# A Helical Minibinder on a DUF2191 Domain

The binder covers a mostly helical surface of a DUF2191 domain-containing protein from Actinomycetota. Nonpolar side chains from neighbouring target helices lie side by side there, interspersed with arginines and acidic residues and adjoined by a short loop. All structures here are computed, and every verdict on binding is a prediction drawn from a modelled interface rather than a measurement.

Target sequence: MTTLERELLIHYDREIVQRICSKYGFSPMKALESFIRSQTYAMLRDPELAMTEFSPAGIFDMWEVEQITGDPRDSLYLRRDEVDA

Starting binder sequence: MSLKEKIEKAQAKADSVNEKIKNSKVDEKVIKEFDKKLQKPGQKEFDAGREFFLLDEDEEDEEIEKALDKAIQDVMDLLNAFDKILDKKYKKAQ

Predicted starting complex, target first:
């Protein structure tokens, strides 16, 4: 993982945790653990998926969908913004 | 007590303090003073927690764990101090 990729991941961590806290009232540490341990986060870290092209809003939608369905790939963000292989 | 149990205990204490603030209609000035004092300890706890949660399940790192333990304790000490202040300022008069 390059230095730039690490900085982008830290940016997502901060942005997504803030959104979880604001919308669902989680404490920052609870939000952070929930996000880092999610399937959404595993996808964000996977270099083959190129998920860093999605905005924090898109990543947050994936996390929310995962909470509801168990599968972040059910997000309309992914279905409308098809990712070229 | 494990680090995970300490994290959960600190989270429970923060929730309790926040609920007391809401239920007692704590003055905005007091809330801002608490937030200001928590800013740096809270940031240290977040950074240390991030490094800890990124460890693999069977991975251990003594320096990461020590940093998180201290950061949790610093936040817990502030929360306990705030709780005492809230009890003194917003406790029901006689």
């Amino acid at each position: 993982m390059t230095t730039l990729e690490r900085e982008l991941l830290i940016h997502y961590d901060r942005e997504i945790v803030q959104r979880i806290c604001s919308k669902y009232g989680f404490s920052p540490m609870k939000a952070l653990e929930s996000f880092i341990r999610s399937q959404t986060y595993a996808m964000l870290r996977d270099p083959e998926l190129a998920m860093t092209e999605f905005s924090p809003a898109g990543i947050f939608d994936m996390w929310e969908v995962e909470q509801i369905t168990g599968d972040p790939r059910d997000s309309l963000y992914l279905r409308r913004d098809e990712v070229d292989a | 007590m494990s680090l995970k149990e300490k994290i959960e205990k600190a989270q429970a204490k923060a929730d309790s303090v926040n609920e007391k603030i809401k239920n007692s209609k704590v003055d905005e000035k007091v809330i801002k003073e608490f937030d200001k004092k928590l800013q740096k300890p809270g940031q240290k706890e977040f950074d240390a927690g991030r490094e800890f949660f990124l460890l693999d399940e069977d991975e251990e790192d003594e320096e990461i764990e020590k940093a998180l333990d201290k950061a949790i304790q610093d936040v817990m000490d502030l929360l306990n101090a705030f709780d005492k202040i809230l009890d003194k300022k917003y406790k029901k008069a006689q």

The binder's second helix supplies most of the starting contacts, through Glu45, Phe46, Arg50, Phe53 and Leu54. Its first helix adds Lys4, which forms a salt bridge with the target's Glu33, along with Ile7 and Gln11. Substitutions always refer to the binder. Each mutant is built on, and compared with, the best design so far, called the incumbent.

## The Ser27 loop and the helix beside it

As a result of Gln11Glu, predicted affinity holds about level. Gln11, on the first helix, rests against Ser27 in the target's loop. Glutamate keeps that contact, reaches the target's Met29, and hydrogen bonds to Ser27 and the Met29 backbone. The new bonds may only repay the cost of drawing a charge out of water. The starting design remains the incumbent.

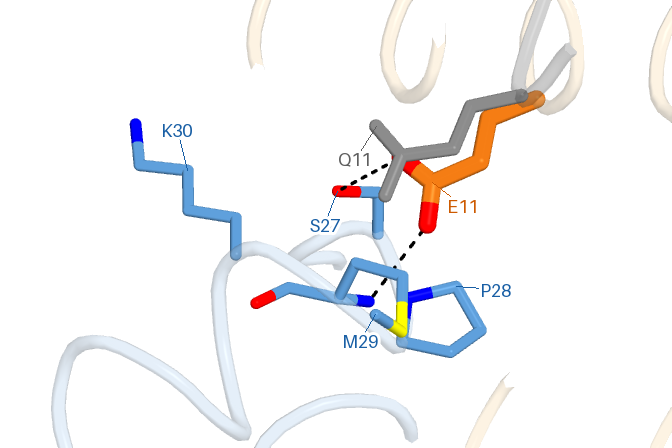
Gln11Glu near the target's Ser27 and Met29, with the old binder laid onto the new pose; the old side chain is gray, the new one orange and the target blue. Each close-up shows one of several predicted models, with close polar atoms joined by dashes; the discussion ignores those that don't recur across predictions.

Modelled binding after Gln11Glu + Phe53Leu deteriorates. Glu11 behaves as before, which points to position 53. Phe53 spans the target's Met29, Leu32, Glu33 and Ile36. Leucine loses Ile36, and a new backbone hydrogen bond to the target's Arg37 apparently does not make up for the smaller side chain.

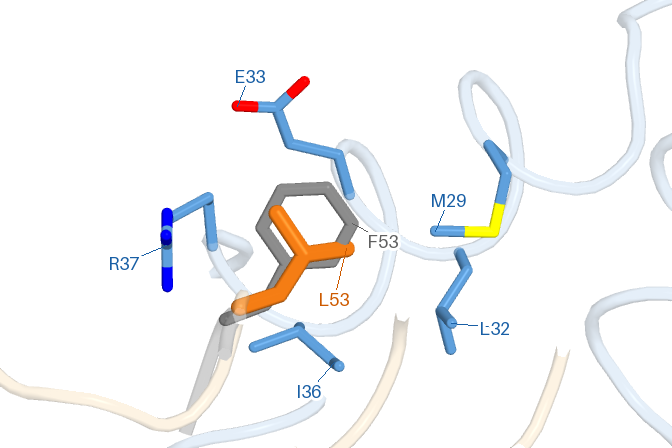
Phe53Leu among the target's Met29, Leu32, Glu33, Ile36 and Arg37.

Carrying Gln11Leu, the binder is predicted to be severely impaired. The contact with the target's Ser27 cannot be followed, because the mutant finds no reliable placement. Since glutamine and glutamate both serve, this loop probably needs a polar partner, which leucine cannot be.

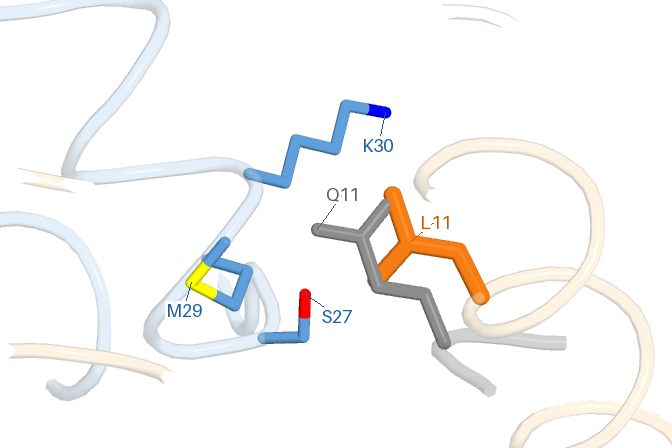
Gln11Leu near the target's Ser27, Met29 and Lys30.

## Around Ile36 and Ile10

Following Leu54Phe, computed affinity decreases. Both side chains lie against the target's Ile36 and Tyr41, and the binder's Arg50 even gains a contact with the target's Leu32. The contacts do not explain the loss, though a rigid ring may fit this spot less comfortably than leucine.

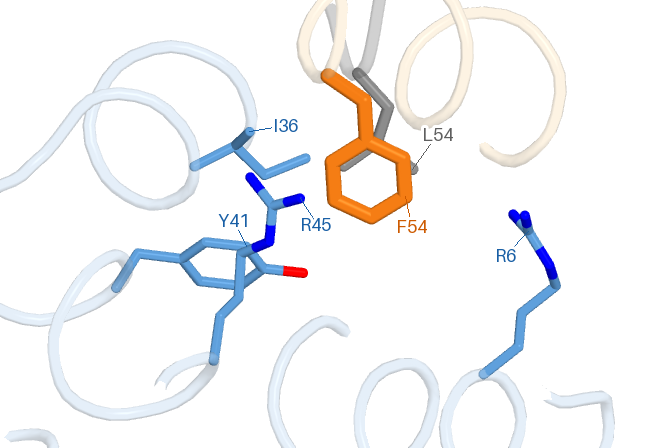
Leu54Phe beside the target's Ile36 and Tyr41.

Once Phe53Lys is introduced, the modelled interaction weakens sharply, and no dependable pose remains. Lysine could in principle pair with the target's Glu33. However, it replaces a broad ring with a thin, charged chain, probably a poor cover for the nonpolar Met29, Leu32 and Ile36.

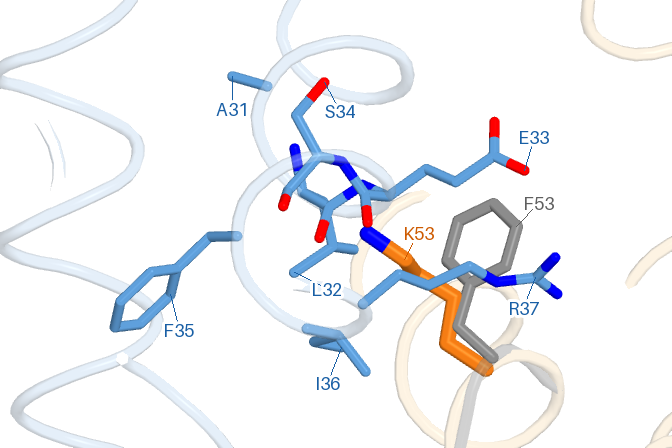
Phe53Lys near the target's Leu32, Glu33 and Ile36, with the mutant laid onto the earlier pose.

After Ile7Val + Arg50His, predicted affinity is far lower. In the incumbent, Ile7 touches the target's Met29, while Arg50 lies along Ile10 and forms a salt bridge with Asp13. Valine is shorter, and histidine lacks arginine's reach and dependable charge. The mutant's placement is uncertain, and either substitution could be responsible.

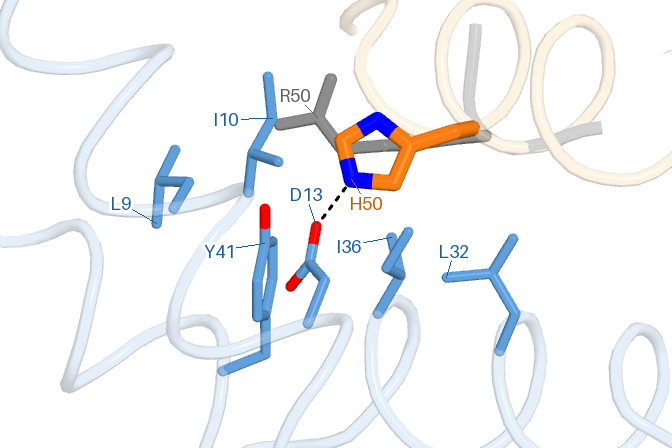
Arg50His near the target's Ile10 and Asp13.

As a result of Asp47Leu, predicted affinity increases greatly. Asp47, on the second helix, has no lasting contact with the target, whereas leucine settles against the target's Ile10. The binder's Arg50 stops packing against Asp13 but keeps the salt bridge. The gain likely comes from burying nonpolar surface where a carboxylate offered little. This mutant becomes the incumbent.

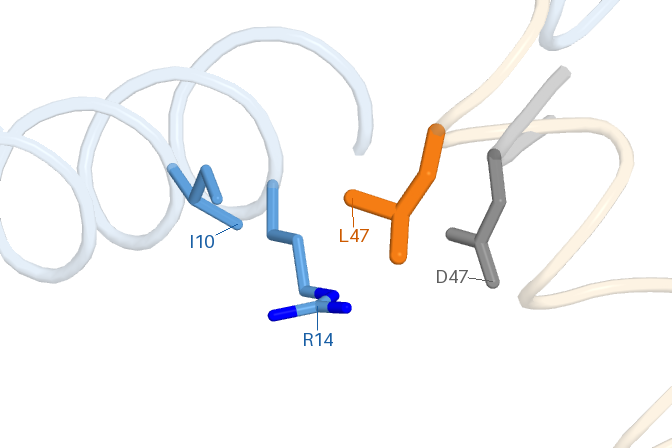
Asp47Leu beside the target's Ile10 and Arg14.

## Around Met29 and Arg14

Computed binding after Phe53Leu, now alone and on the Leu47 background, deteriorates greatly. Leucine again allows the backbone hydrogen bond to the target's Arg37, but this time it holds Ile36 and lets go of Met29. Taken together, the leucine mutants suggest that it can reach either end of this patch, while phenylalanine covers both.

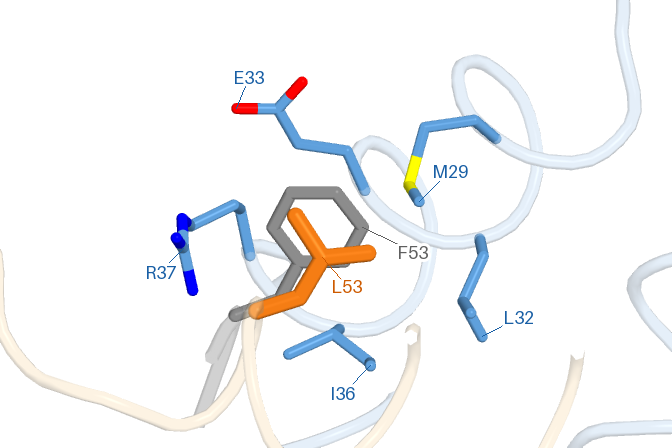
Phe53Leu against the target's Leu32, Glu33 and Ile36, with Met29 and Arg37 also drawn.

Carrying Gln43Asn + Glu45Leu, the binder is improved in predicted binding. Gln43 only grazes the target's Arg14, while the shorter asparagine hydrogen bonds to it. Position 45 stays against the target's Met29, but now offers a hydrocarbon side chain, a more natural partner for methionine than a carboxylate. Either or both may contribute, and both join Leu47 in the new incumbent.

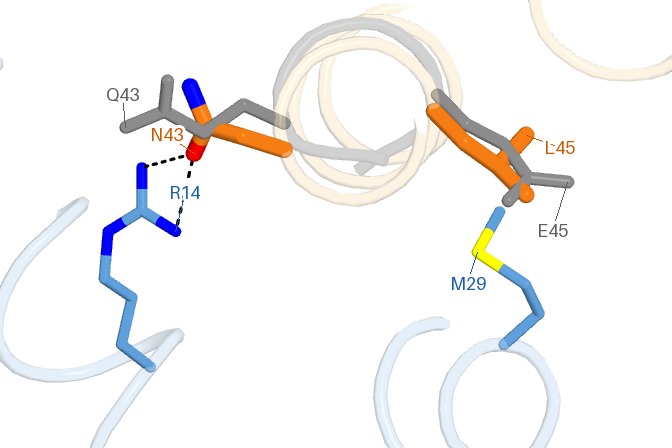
Gln43Asn and Glu45Leu with the target's Arg14 and Met29.

## The second helix and its surroundings

Following Phe52Trp + Met76Leu, modelled affinity is maintained. Neither position 52, on the second helix, nor position 76, on the third, engages the target steadily before or after. Both substitutions preserve nonpolar character, which may be why they are tolerated. Neither is carried forward.

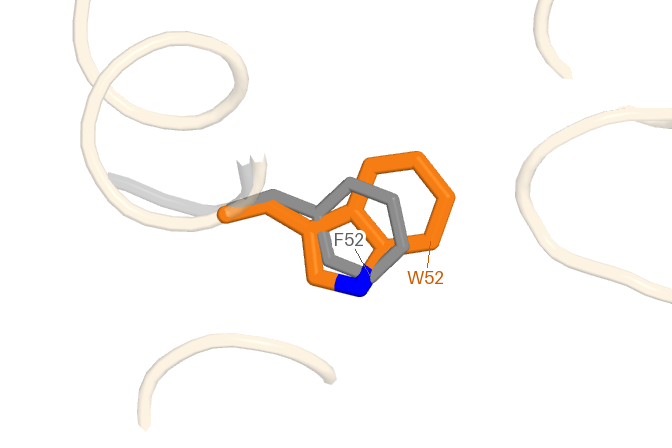
Phe52Trp, with no target residue close enough to be drawn.

Once Phe53Tyr + Leu54Asp is introduced, the predicted interaction weakens drastically and the pose becomes unreliable. Tyrosine adds a hydroxyl to the ring that covers the target's Met29, Leu32 and Ile36, and aspartate puts a charge where leucine meets Ile36. Both bring polar groups to a largely nonpolar surface, so tyrosine cannot be judged separately.

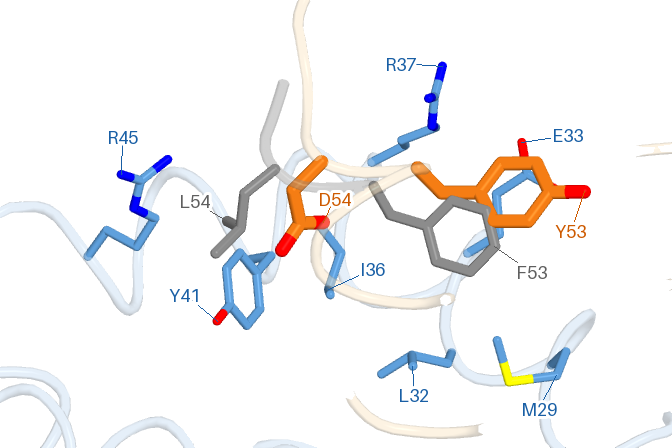
Phe53Tyr and Leu54Asp near the target's Met29, Leu32, Ile36 and Tyr41, with the mutant laid onto the earlier pose.

After Leu45Met + Phe46Gly, computed affinity is much lower, with no trustworthy complex. In the incumbent, Leu45 meets the target's Met29, and Phe46 lies across Asp13, Arg14, Val17 and Leu32. Glycine removes that ring entirely and tends to destabilize helices. It is the likelier cause, although the milder methionine substitution is not tested alone.

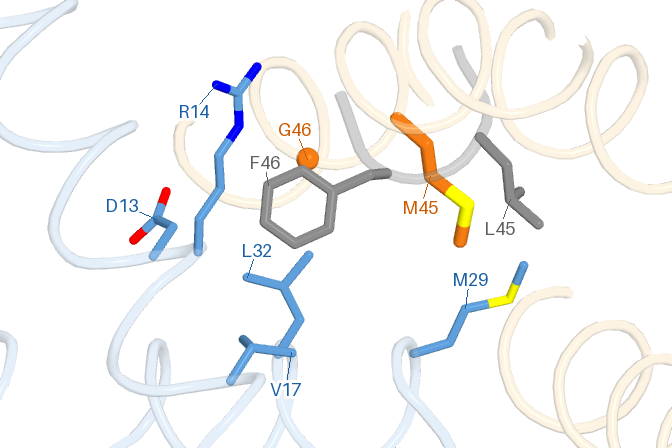
Leu45Met and Phe46Gly near the target's Arg14, Val17, Met29 and Leu32.

As a result of Met76Leu by itself, predicted affinity holds. Neither side chain makes steady contact with the target. The result agrees with the earlier pairing with Phe52Trp, and the incumbent keeps its methionine.

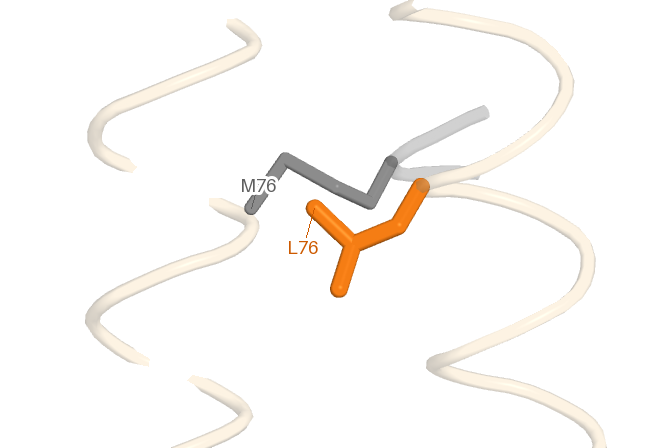
Met76Leu, with no target residue near enough to appear.

## From Val17 across to Tyr41

Modelled binding after Phe46Leu deteriorates severely, and the binder has no well-defined position on the target. Leucine preserves nonpolar character, so that alone is evidently insufficient. The broad, flat ring is probably needed to span the target's Val17 and Leu32 while also lying against Asp13 and Arg14.

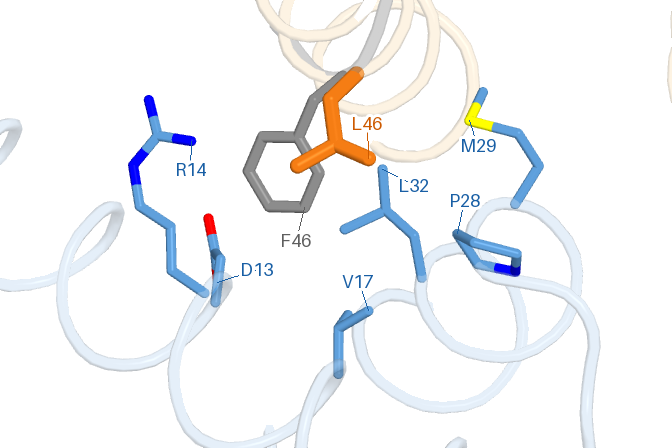
Phe46Leu near the target's Asp13, Arg14, Val17 and Leu32, with the mutant laid onto the earlier pose.

Carrying Glu51Asp + Leu54Tyr, the binder is impaired in predicted binding. Glu51 forms a salt bridge with the target's Arg6, which the shorter aspartate hardly reaches. Leu54 now touches only the target's Ile36, and tyrosine extends to Tyr41 and Arg45 as well. The lost bridge may outweigh that wider contact, or the ring may itself be a liability, as Leu54Phe suggests.

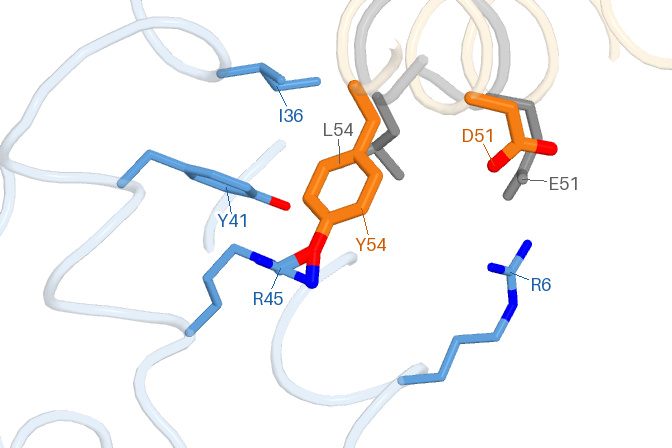
Glu51Asp and Leu54Tyr with the target's Arg6, Ile36, Tyr41 and Arg45.

Following Leu45Val + Phe53Val, computed affinity decreases steeply, leaving no credible pose. Both original side chains touch the target's Met29, and Phe53 continues across to Ile36. Valine shortens each and suits helices less well. The other results at position 53 make it a plausible cause, but position 45 may share in the loss.

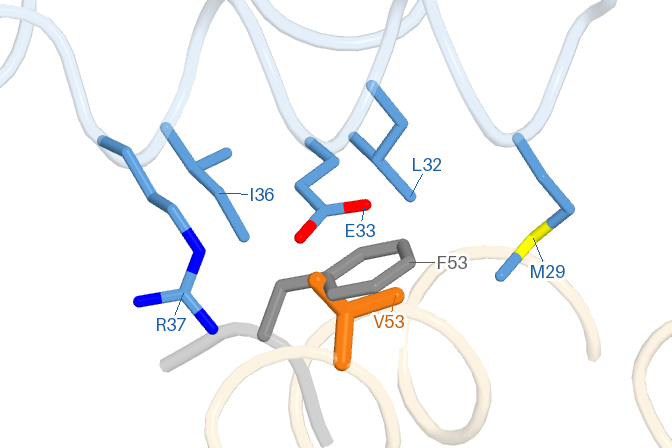
Phe53Val near the target's Met29, Leu32, Glu33 and Ile36.

## The third helix and the second

Once Phe46Leu + Phe82Met is introduced, the modelled interaction weakens greatly, and the placement is again uncertain. Phe82, on the third helix, has no steady target contact. Removing the Phe46 ring from the target's Val17 and Leu32 does comparable damage by itself, so this mutant says little about position 82.

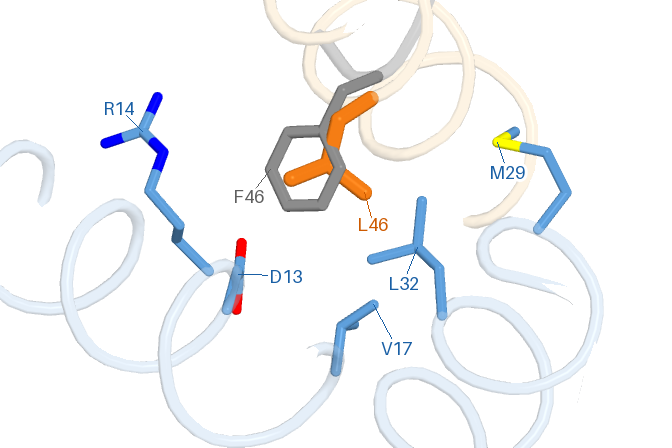
Phe46Leu near the target's Asp13, Arg14, Val17 and Leu32.

After Asp69Asn, predicted affinity is about the same. The substitution removes a charge from the third helix while keeping the side chain's shape. Neither residue engages the target consistently, and the incumbent stands.

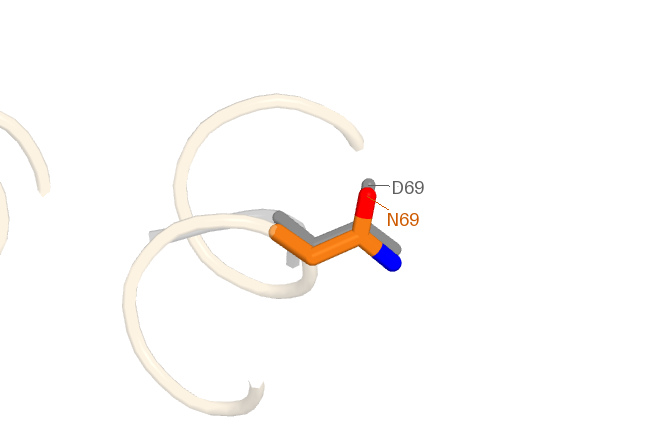
Asp69Asn, with no target residue within drawing range.

## The interface as a whole

The best design carries Gln43Asn + Glu45Leu + Asp47Leu, all on the second helix. It is predicted to bind far better than the starting design, with a confidently modelled interface.

Final binder sequence: MSLKEKIEKAQAKADSVNEKIKNSKVDEKVIKEFDKKLQKPGNKLFLAGREFFLLDEDEEDEEIEKALDKAIQDVMDLLNAFDKILDKKYKKAQ

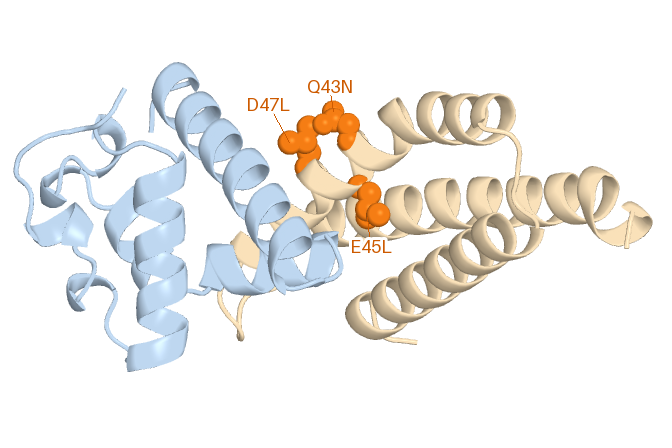
The whole final complex, with the target pale blue, the binder pale orange and the side chains that differ from the start as orange spheres.

The predictions favor phenylalanine at binder positions 46 and 53, the former over the target's Val17 and Leu32, the latter stretching from Met29 to Ile36. Even leucine is a poor replacement at either. Around these rings they favor aliphatic side chains: Leu47 against the target's Ile10, the clearest single gain, and Leu54 against Ile36. Leu45 against Met29 and Asn43, hydrogen bonded to Arg14, are supported as a pair.

Elsewhere, the models favor polar side chains. Binder position 11 accepts glutamine or glutamate beside the target's Ser27. The final design also has salt bridges from its Lys4, Arg50 and Glu51 to the target's Glu33, Asp13 and Arg6 respectively, although no mutant isolates their value.

The predictions argue against shrinking either phenylalanine, placing a charge at position 53, enlarging position 54 to a ring, or putting leucine at position 11. Conservative substitutions at positions 52, 69 and 76, which lack steady target contact, offer no computed benefit. Extra contacts alone do not ensure a predicted gain; the favored designs match each side chain's size and polarity to the surface it covers.